# Reading side-chain changes in an antibody against Atg8

A phenylalanine on a loop, far along the chain from its neighbours in the fold, marks a site on autophagy-related protein 8 (Atg8) from leotiomyceta fungi. This protein is our target, and the binder is an antibody Fv.

Target sequence: MRSKFKDEHPFEKRKAEAERIRQKYADRIPVICEKVEKSDIATIDKKKYLVPADLTVGQFVYVIRKRIKLSPEKAIFIFVDEVLPPTAALMSSIYEEHKDEDGFLYITYSGENTFGEA

Starting Fv: VH: EVQLVESGGGLVKPGGSLRLSCAASGFTFDDYYMHWVRQTPEKRLEWVATIRLFGNRTYFPDSVKGRFTISRDNAKNSLYLQMNSLRAEDTAVYYCARDYTVGVDDIRYVLAVWGQGTTVTVSS VL: DIVMTQTPLSLSVTPGQPASISCKSSQRLEVPFLGISLNWYLQKPGQSPQLLIYYASKRFSGVPDRFSGSGSGTDFTLKISRVEAEDVGVYYCMQSVDGLITFGGGTKVEIK

The two are predicted to dock like this:
């Protein structure tokens, strides 16, 4: 599944922007967070995040839940490279391992615990 | 309804200490960055402190760094400002303020909700 | 620190007439990726400040549409299309582009 952000912005511009961010905000992770297309979970209108490097995955998920105003009984899952990351992992560690060639970390969210691929 | 109520202001001598409190109600306190902003007798607004979500990361301008401490007690929906080594130039009305959004990531602060303020006077 | 300079220092306006307030910063107020970090506040007599405009041009909930913000880079403007008596007070701009907050010196608006 291709990111809508990648479809809307040429690679060279995305890479230049990520480099500028990392140079100016060394303690922040540039994140693109988008909904998995097939999921019926609510869509948030904000997909661009500058996430503190020492934030955990679980803390980031908490913020996403609040932004989409998810009912307490509904689950939310985030995926990095189509895999569920450990909730205790630092976002900086996820970035080091999974950052895109353009310098952004791409995350998707869904109401289901399986990424939509075979 | 969303409310912020400051307390603890008063008259204090130079070199003294004072602790300000801000009681929050009408929203999920834990979800928001909180700030202290003061207004001098000359009506200038000066940022004093920010406390972020998770880990209680704190930020200060050089003018108060090392003298002031910001803290929060999420169980009590309360924000605190501990002010030590007070100087005459710290005389001001102190406001607590809530940031606009549930945020962990956006450094574009927006002070959407303000309390009514508490007055601190530092004088011999 | 980023210096925020507001002009004019005071403004006397006939009711129903437009008003314009300038805020200039010593550095660009764009946060890469996210956008502009410039807000406008109004402090009415005897009250605490209240948010009017955030991110340079977005009106906060409940703010009348006669208030508008514009600008980019280092130059920003707040406009009131038709000043009313309730608009009297001191207007402040604010930035946080580096995570450190600074305010403009304020512009006092009065009814003539």
């Amino acid at each position: 599944m291709r990111s809508k952000f990648k479809d809307e912005h040429p690679f060279e511009k995305r890479k230049a922007e990520a480099e500028r961010i990392r140079q100016k905000y060394a303690d922040r992770i540039p994140v693109i967070c988008e909904k998995v297309e097939k999921s019926d979970i609510a869509t948030i209108d904000k997909k661009k995040y500058l996430v503190p490097a020492d934030l955990t995955v679980g803390q980031f998920v908490y913020v996403i839940r609040k932004r989409i105003k998810l009912s307490p009984e509904k689950a939310i899952f985030i995926f990095v490279d189509e895999v569920l990351p450990p909730t205790a992992a630092l976002m900086s560690s996820i970035y080091e391992e999974h950052k895109d060639e353009d310098g952004f970390l791409y995350i998707t969210y869904s109401g289901e615990n399986t990424f939509g691929e075979a | 309804e969303v409310q912020l109520v400051e307390s603890g202001g008063g008259l204090v001598k130079p070199g003294g200490s004072l602790r300000l409190s801000c009681a929050a109600s009408g929203f999920t306190f834990d979800d928001y960055y909180m700030h202290w902003v003061r207004q001098t007798p000359e009506k200038r607004l000066e940022w004093v402190a920010t406390i972020r979500l998770f880990g209680n990361r704190t930020y200060f301008p050089d003018s108060v760094k090392g003298r002031f401490t910001i803290s929060r007690d999420n169980a009590k929906n309360s924000l605190y400002l501990q002010m030590n080594s007070l100087r005459a130039e710290d005389t001001a009305v102190y406001y607590c303020a809530r940031d606009y959004t549930v945020g962990v990531d956006d450094i574009r602060y927006v002070l959407a909700v303000w309390g009514q303020g508490t007055t601190v006077t530092v004088s011999s | 620190d980023i210096v925020m300079t507001q002009t004019p220092l005071s403004l006397s306006v006939t009711p129903g007439q437009p008003a314009s307030i300038s805020c200039k910063s010593s550095q660009r107020l764009e946060v890469p990726f996210l956008g502009i970090s410039l807000n406008w506040y109004l402090q009415k007599p005897g009250q605490s400040p209240q948010l009017l405009i955030y991110y340079a041009s977005k009106r906060f909930s409940g703010v009348p549409d006669r208030f508008s913000g514009s600008g980019s880079g280092t130059d920003f403007t707040l406009k009131i299309s038709r000043v009313e008596a309730e608009d009297v007070g001191v207007y402040y701009c604010m930035q946080s582009v580096d995570g450190l907050i600074t305010f403009g010196g304020g512009t006092k608006v009065e009814i003539k």

Every structure here is computed, and every binding outcome is inferred from those models rather than measured. Binder residues carry the prefix VH or VL, and all others belong to the target. Numbering runs sequentially along each chain.

## 1. VL F33Y

With VL F33Y, affinity for the target will probably decrease. VL F33, in CDR-L1, sits in a pocket formed by target F5, E17, I21, I32, K48, Y49, L50 and F104, with backbone hydrogen bonds to E17 and K48. The mutant cannot be placed reliably, but we can infer that this largely hydrophobic pocket offers the added hydroxyl too little room or no partner.

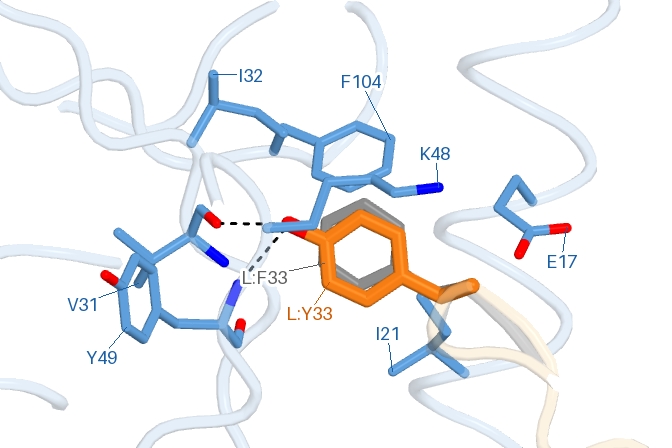
VL F33Y, with the old side chain gray, the new one orange and target residues, including I21, I32 and F104, blue. Dashes in these pictures mark polar contacts in a single prediction; the text counts only contacts that most of the models share.

## 2. VL D98Y

Once VL D98Y is introduced, binding is expected to fall relative to the starting design. VL D98, in CDR-L3, only grazes target Y25, and the mutant's position on the target is uncertain. So slight a contact does not explain the result.

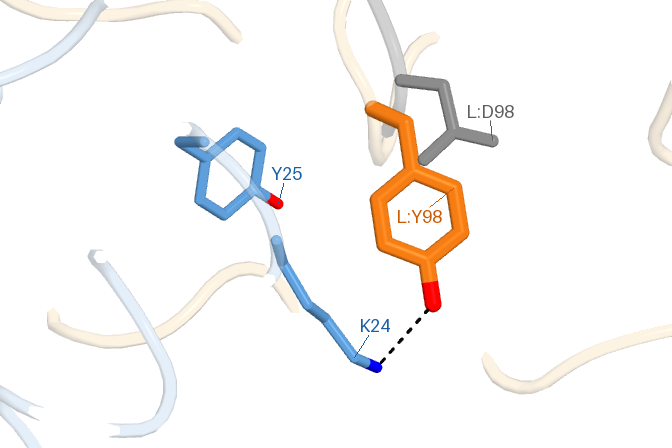
VL D98Y beside target K24 and Y25.

## 3. VH F54M

With VH F54M, predicted binding weakens. The ring of VH F54, in CDR-H2, rests against Q59 and Y62 on a target helix. Methionine is also hydrophobic, but it is flexible and has no flat face to offer a tyrosine. That may be the cost, although the mutant gives no dependable model to inspect.

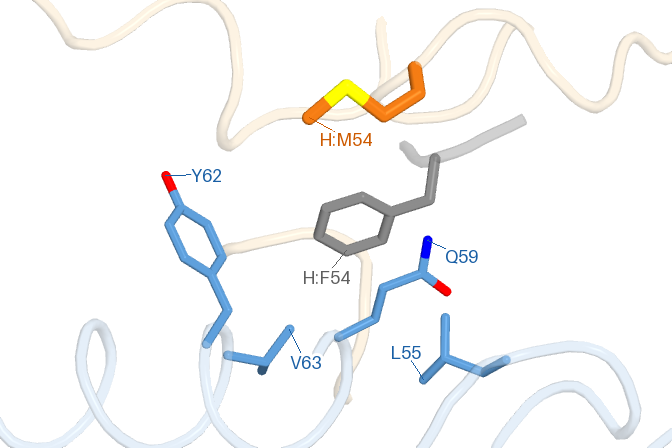
VH F54M laid onto the earlier design's pose, with target L55, Q59, Y62 and V63.

## 4. VL F33G

Against the target, the VL F33G mutant is predicted to perform worse than the starting design, and its placement is unresolved. Glycine removes the whole side chain that lay among target I21, L50 and F104. It probably leaves the pocket empty and makes the loop more mobile.

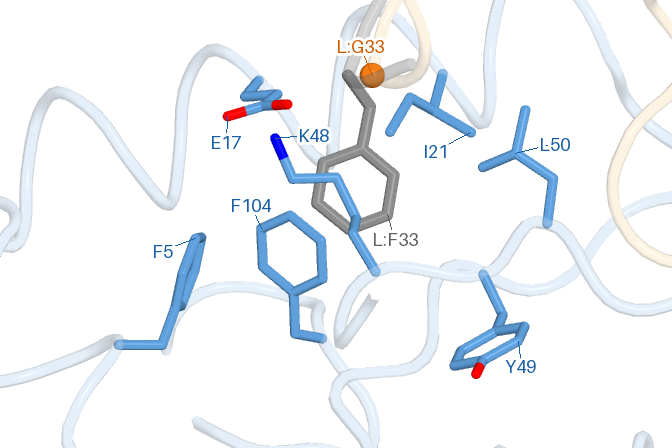
VL F33G among target residues including I21, Y49, L50 and F104.

## 5. VH F54S

If VH F54S is made, affinity will probably drop. No bound arrangement emerges with confidence. Small, polar serine is unlikely to cover the surface of target Q59 and Y62 as phenylalanine does.

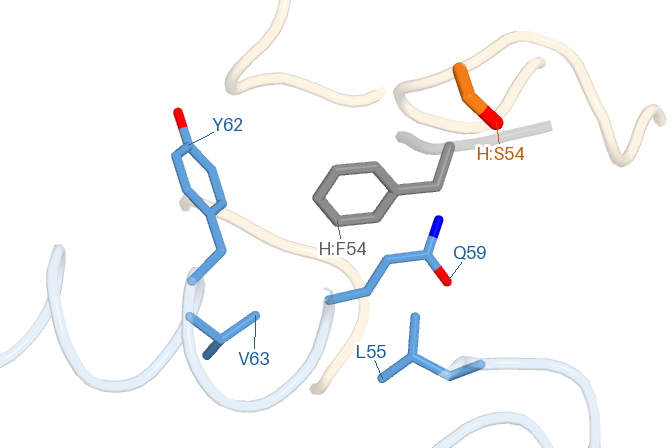
VH F54S near target L55, Q59, Y62 and V63.

## 6. VH F54N and VH V102D

Once VH F54N and VH V102D are combined, binding is expected to decrease. The first mutation removes the ring beside target Y62. The second puts a charge in CDR-H3, where valine leans on target K66 and makes a backbone hydrogen bond to R67. Aspartate might seem suited to these basic neighbours, but the model is too uncertain to show a salt bridge, and neither mutation can be blamed alone.

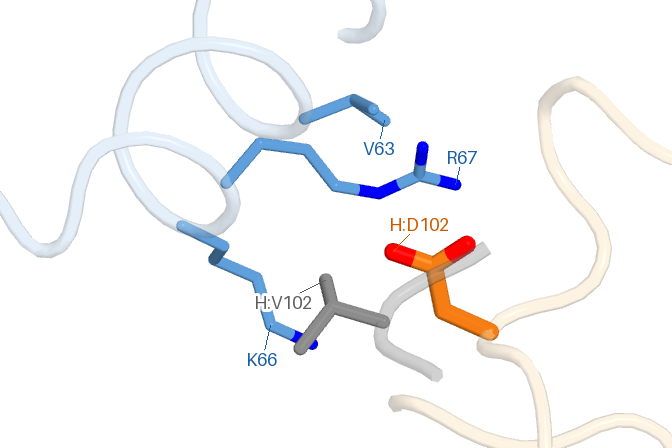
VH V102D with target V63, K66 and R67.

## 7. VH F54L

With VH F54L, modelled binding weakens, and the Fv has no well-defined placement. Leucine offers target Q59 and Y62 a branched hydrocarbon in place of a ring. Taken with methionine and serine, this suggests that the position depends on aromatic shape as well as hydrophobicity.

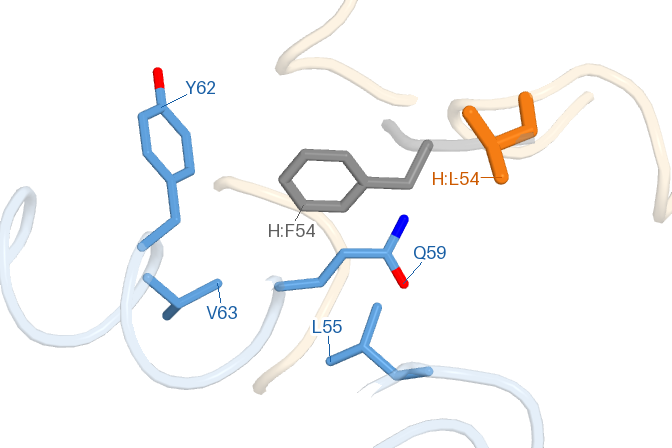
VH F54L alongside target L55, Q59, Y62 and V63.

## 8. VH D105A

Against the target, the VH D105A mutant is computed to fare worse than the starting design. VH D105, in CDR-H3, lies against target Y49 and forms a salt bridge with R67. The mutant's contacts cannot be trusted, but alanine cannot make that ion pair, which is a plausible cause. The starting Fv is still the best design so far.

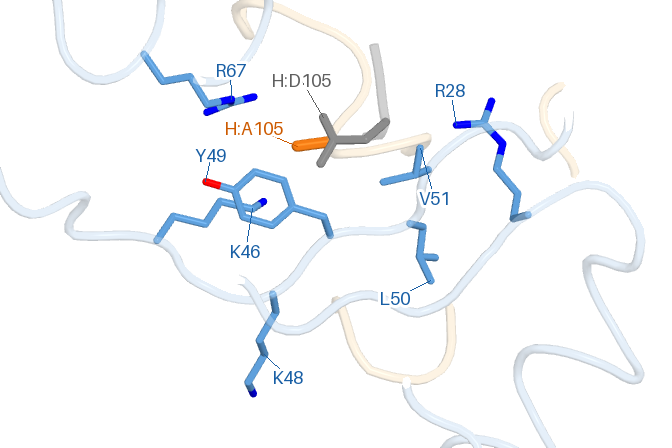
VH D105A with target residues including K46, Y49, L50 and R67.

## 9. VH R57K

With VH R57K, affinity will probably increase greatly. VH R57, in CDR-H2, forms a salt bridge with target D54, which the lysine hardly reaches. Instead, VH R52 takes over D54 and loses its unfavourable proximity to the like-charged target R28. In turn, R28 gains a backbone hydrogen bond with VH V104 and packing from VH I107, while VL F33 loses its backbone hydrogen bond to target K48.

The benefit thus appears indirect, arising from a better pairing of the neighbouring charges. VH R57K is carried forward.

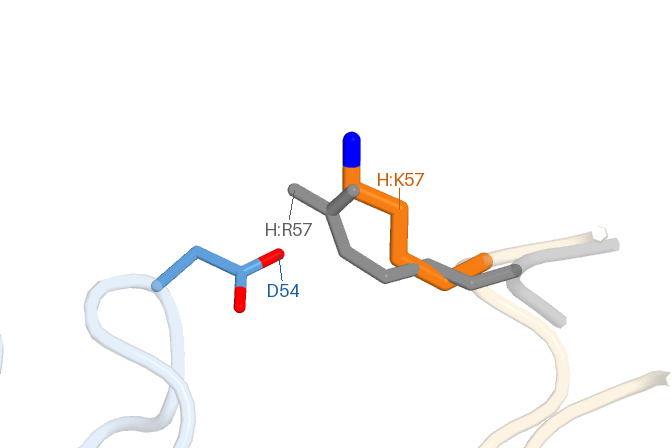
VH R57K and target D54.

## 10. VH R52Y

Once VH R52Y is added, binding is expected to decrease relative to the best design so far. Tyrosine settles against target P52 but gives up the arginine's salt bridge with D54. The backbone hydrogen bond between VL F33 and target K48 returns, yet these gains apparently do not repay the lost ion pair. VH R52 stays.

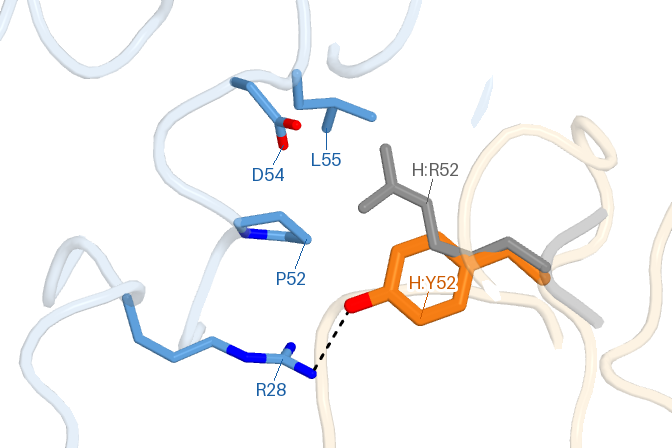
VH R52Y with target R28, P52, D54 and L55.

## 11. VH D31H and VL L34E

With VH D31H and VL L34E together, predicted binding weakens. VH D31, in CDR-H1, hydrogen-bonds to target Y62 and forms a salt bridge with K66, whereas histidine merely rests on Y62. VL L34E trades hydrophobic contact with target L50 for salt bridges to K46 and R67.

Elsewhere, VH R52 and VH Y59 pick up target D27, but VH R52 again approaches R28. The contacts of VH F54 with Y62, VH V104 with R28 and VL V31 with Y25 disappear. New salt bridges seem unable to offset this wider disturbance, and neither mutation is kept.

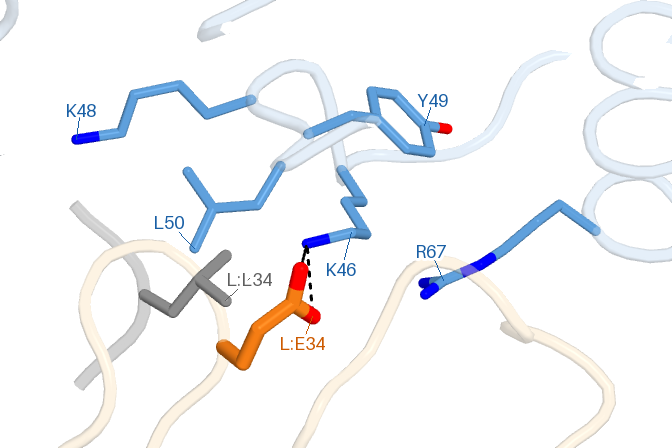
VL L34E with target K46, K48, Y49, L50 and R67.

## 12. VH T101E and VL F33M

Against the target, the mutant carrying VH T101E and VL F33M is predicted to outperform the best design so far. VH T101, in CDR-H3, only brushes target R67, whereas the longer, acidic glutamate forms a salt bridge with it. VL M33 preserves most of the pocket contacts, exchanges target I32 for P30 and regains the backbone hydrogen bond to K48.

Methionine plausibly moulds itself to a pocket that glycine cannot fill and tyrosine fits poorly. Both mutations are carried forward, though their separate contributions are unknown.

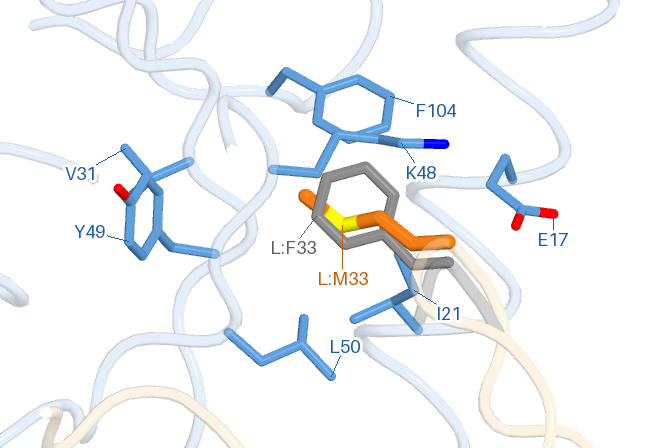
VL F33M among target residues including E17, I21, L50 and F104.

## 13. VH D105K and VH D106N

If VH D105K and VH D106N are made, affinity will probably fall sharply. In the best design so far, both aspartates pair with target K46, and VH D105 also touches Y49 and hydrogen-bonds to L50, backbone to backbone. The mutant has no reliable bound model. Turning this acidic stretch positive beside a target lysine likely replaces attraction with repulsion, and the pair is dropped.

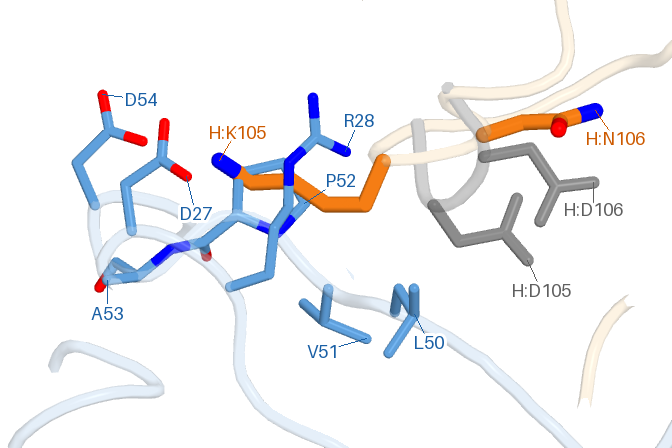
VH D105K and VH D106N laid onto the earlier design's pose, with target residues including R28, L50 and D54.

## 14. VH D31L and VH F54I

Once VH D31L and VH F54I are introduced, binding is expected to fall far below that of the best design so far. VH L31 touches target Y62 but loses the hydrogen bond to it and the salt bridge with K66. VH F54 covers target L55, Q59 and Y62, while isoleucine just skims D54.

VH R52 also pairs with target D27 close to the repelling R28, and VL L34 leaves K48. Both mutations seem to loosen the hold on the target helix, and neither is retained.

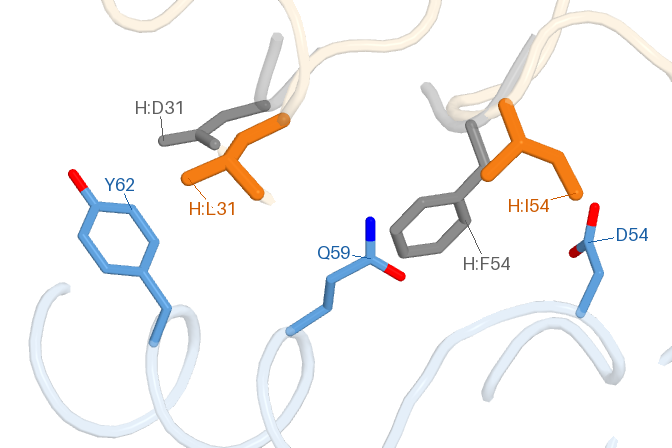
VH D31L and VH F54I, with the old binder laid onto the new pose, near target D54, Q59 and Y62.

## 15. VH G103T

With VH G103T, predicted binding improves greatly. The CDR-H3 glycine scarcely meets target V63, and threonine makes only light contact with K46, Y49, V63 and R67. Nearby, VH D105 gains a backbone hydrogen bond to target R28 but loses its packing on Y49 and its backbone bond to L50. VH D106 loses its salt bridge with K46.

These contacts do not readily explain so large a gain. One possibility is that β-branched threonine restrains the loop in a favourable shape. The mutation is carried forward.

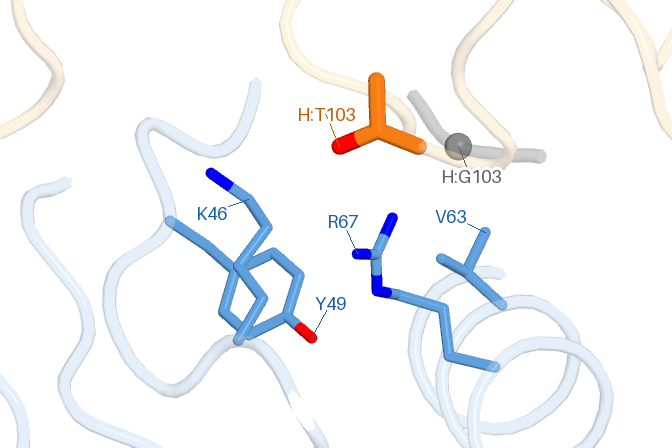
VH G103T with target K46, Y49, V63 and R67.

## 16. VH L53I and VH D105S

Against the target, the mutant with VH L53I and VH D105S is predicted to perform far worse than the best design so far. VH L53, in CDR-H2, lies against target Y62, whereas isoleucine finds no lasting contact. VH D105S exchanges a backbone hydrogen bond to R28 and packing on L50 for packing on Y49 and a backbone bond to L50.

VH V104 shifts from target V63 to R28 and P52, and VH D106 regains K46. Meanwhile, VH R52 leaves P52, and VH V102 loses its backbone hydrogen bond to R67. A poorer grip on the helix may be responsible, but the mutations cannot be judged separately. Both are discarded.

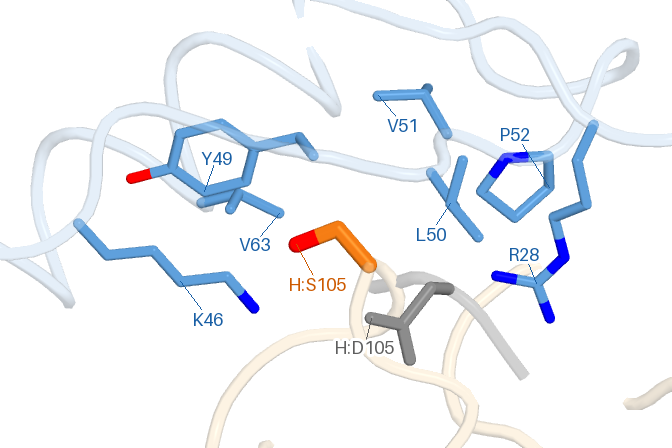
VH D105S with target residues including R28, Y49, L50 and V63.

## The final design

The best design overall combines VH R57K, VH T101E, VH G103T and VL F33M. It has a confidently modelled interface and is predicted to bind far better than the starting Fv.

Final sequence: VH: EVQLVESGGGLVKPGGSLRLSCAASGFTFDDYYMHWVRQTPEKRLEWVATIRLFGNKTYFPDSVKGRFTISRDNAKNSLYLQMNSLRAEDTAVYYCARDYEVTVDDIRYVLAVWGQGTTVTVSS VL: DIVMTQTPLSLSVTPGQPASISCKSSQRLEVPMLGISLNWYLQKPGQSPQLLIYYASKRFSGVPDRFSGSGSGTDFTLKISRVEAEDVGVYYCMQSVDGLITFGGGTKVEIK

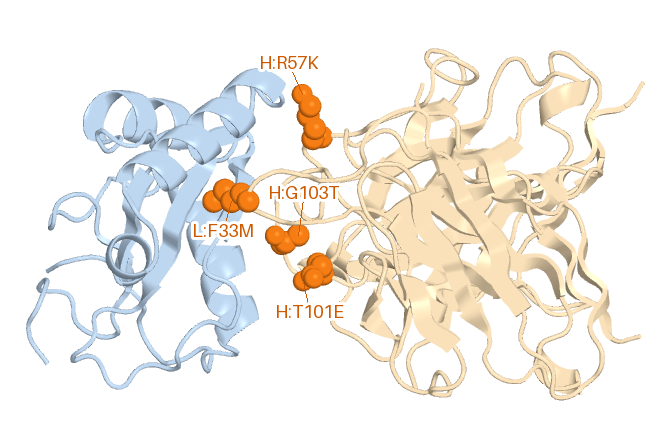
The whole final complex, with the target pale blue, the binder pale orange and the side chains that differ from the start as orange spheres.

## What this target wants from a binder

The predictions favour a sizeable hydrophobic side chain at VL 33, methionine or phenylalanine, in the pocket lined by target I21, L50 and F104, with VL L34 alongside. On the target helix, they favour an aromatic ring at VH 54 and leucine at VH 53 against Y62. Acids at VH 31 and VH 101 complement target K66 and R67, although the evidence for these and for VH 53 comes only from double mutants.

The models also prefer arginine at VH 52 paired with target D54, lysine at VH 57, threonine at VH 103 and aspartate at VH 105. They disfavour tyrosine or glycine at VL 33, tyrosine at VL 98, loss of the VH 54 ring, removal of the acids at VH 105 and 106, and arrangements that bring VH R52 close to target R28.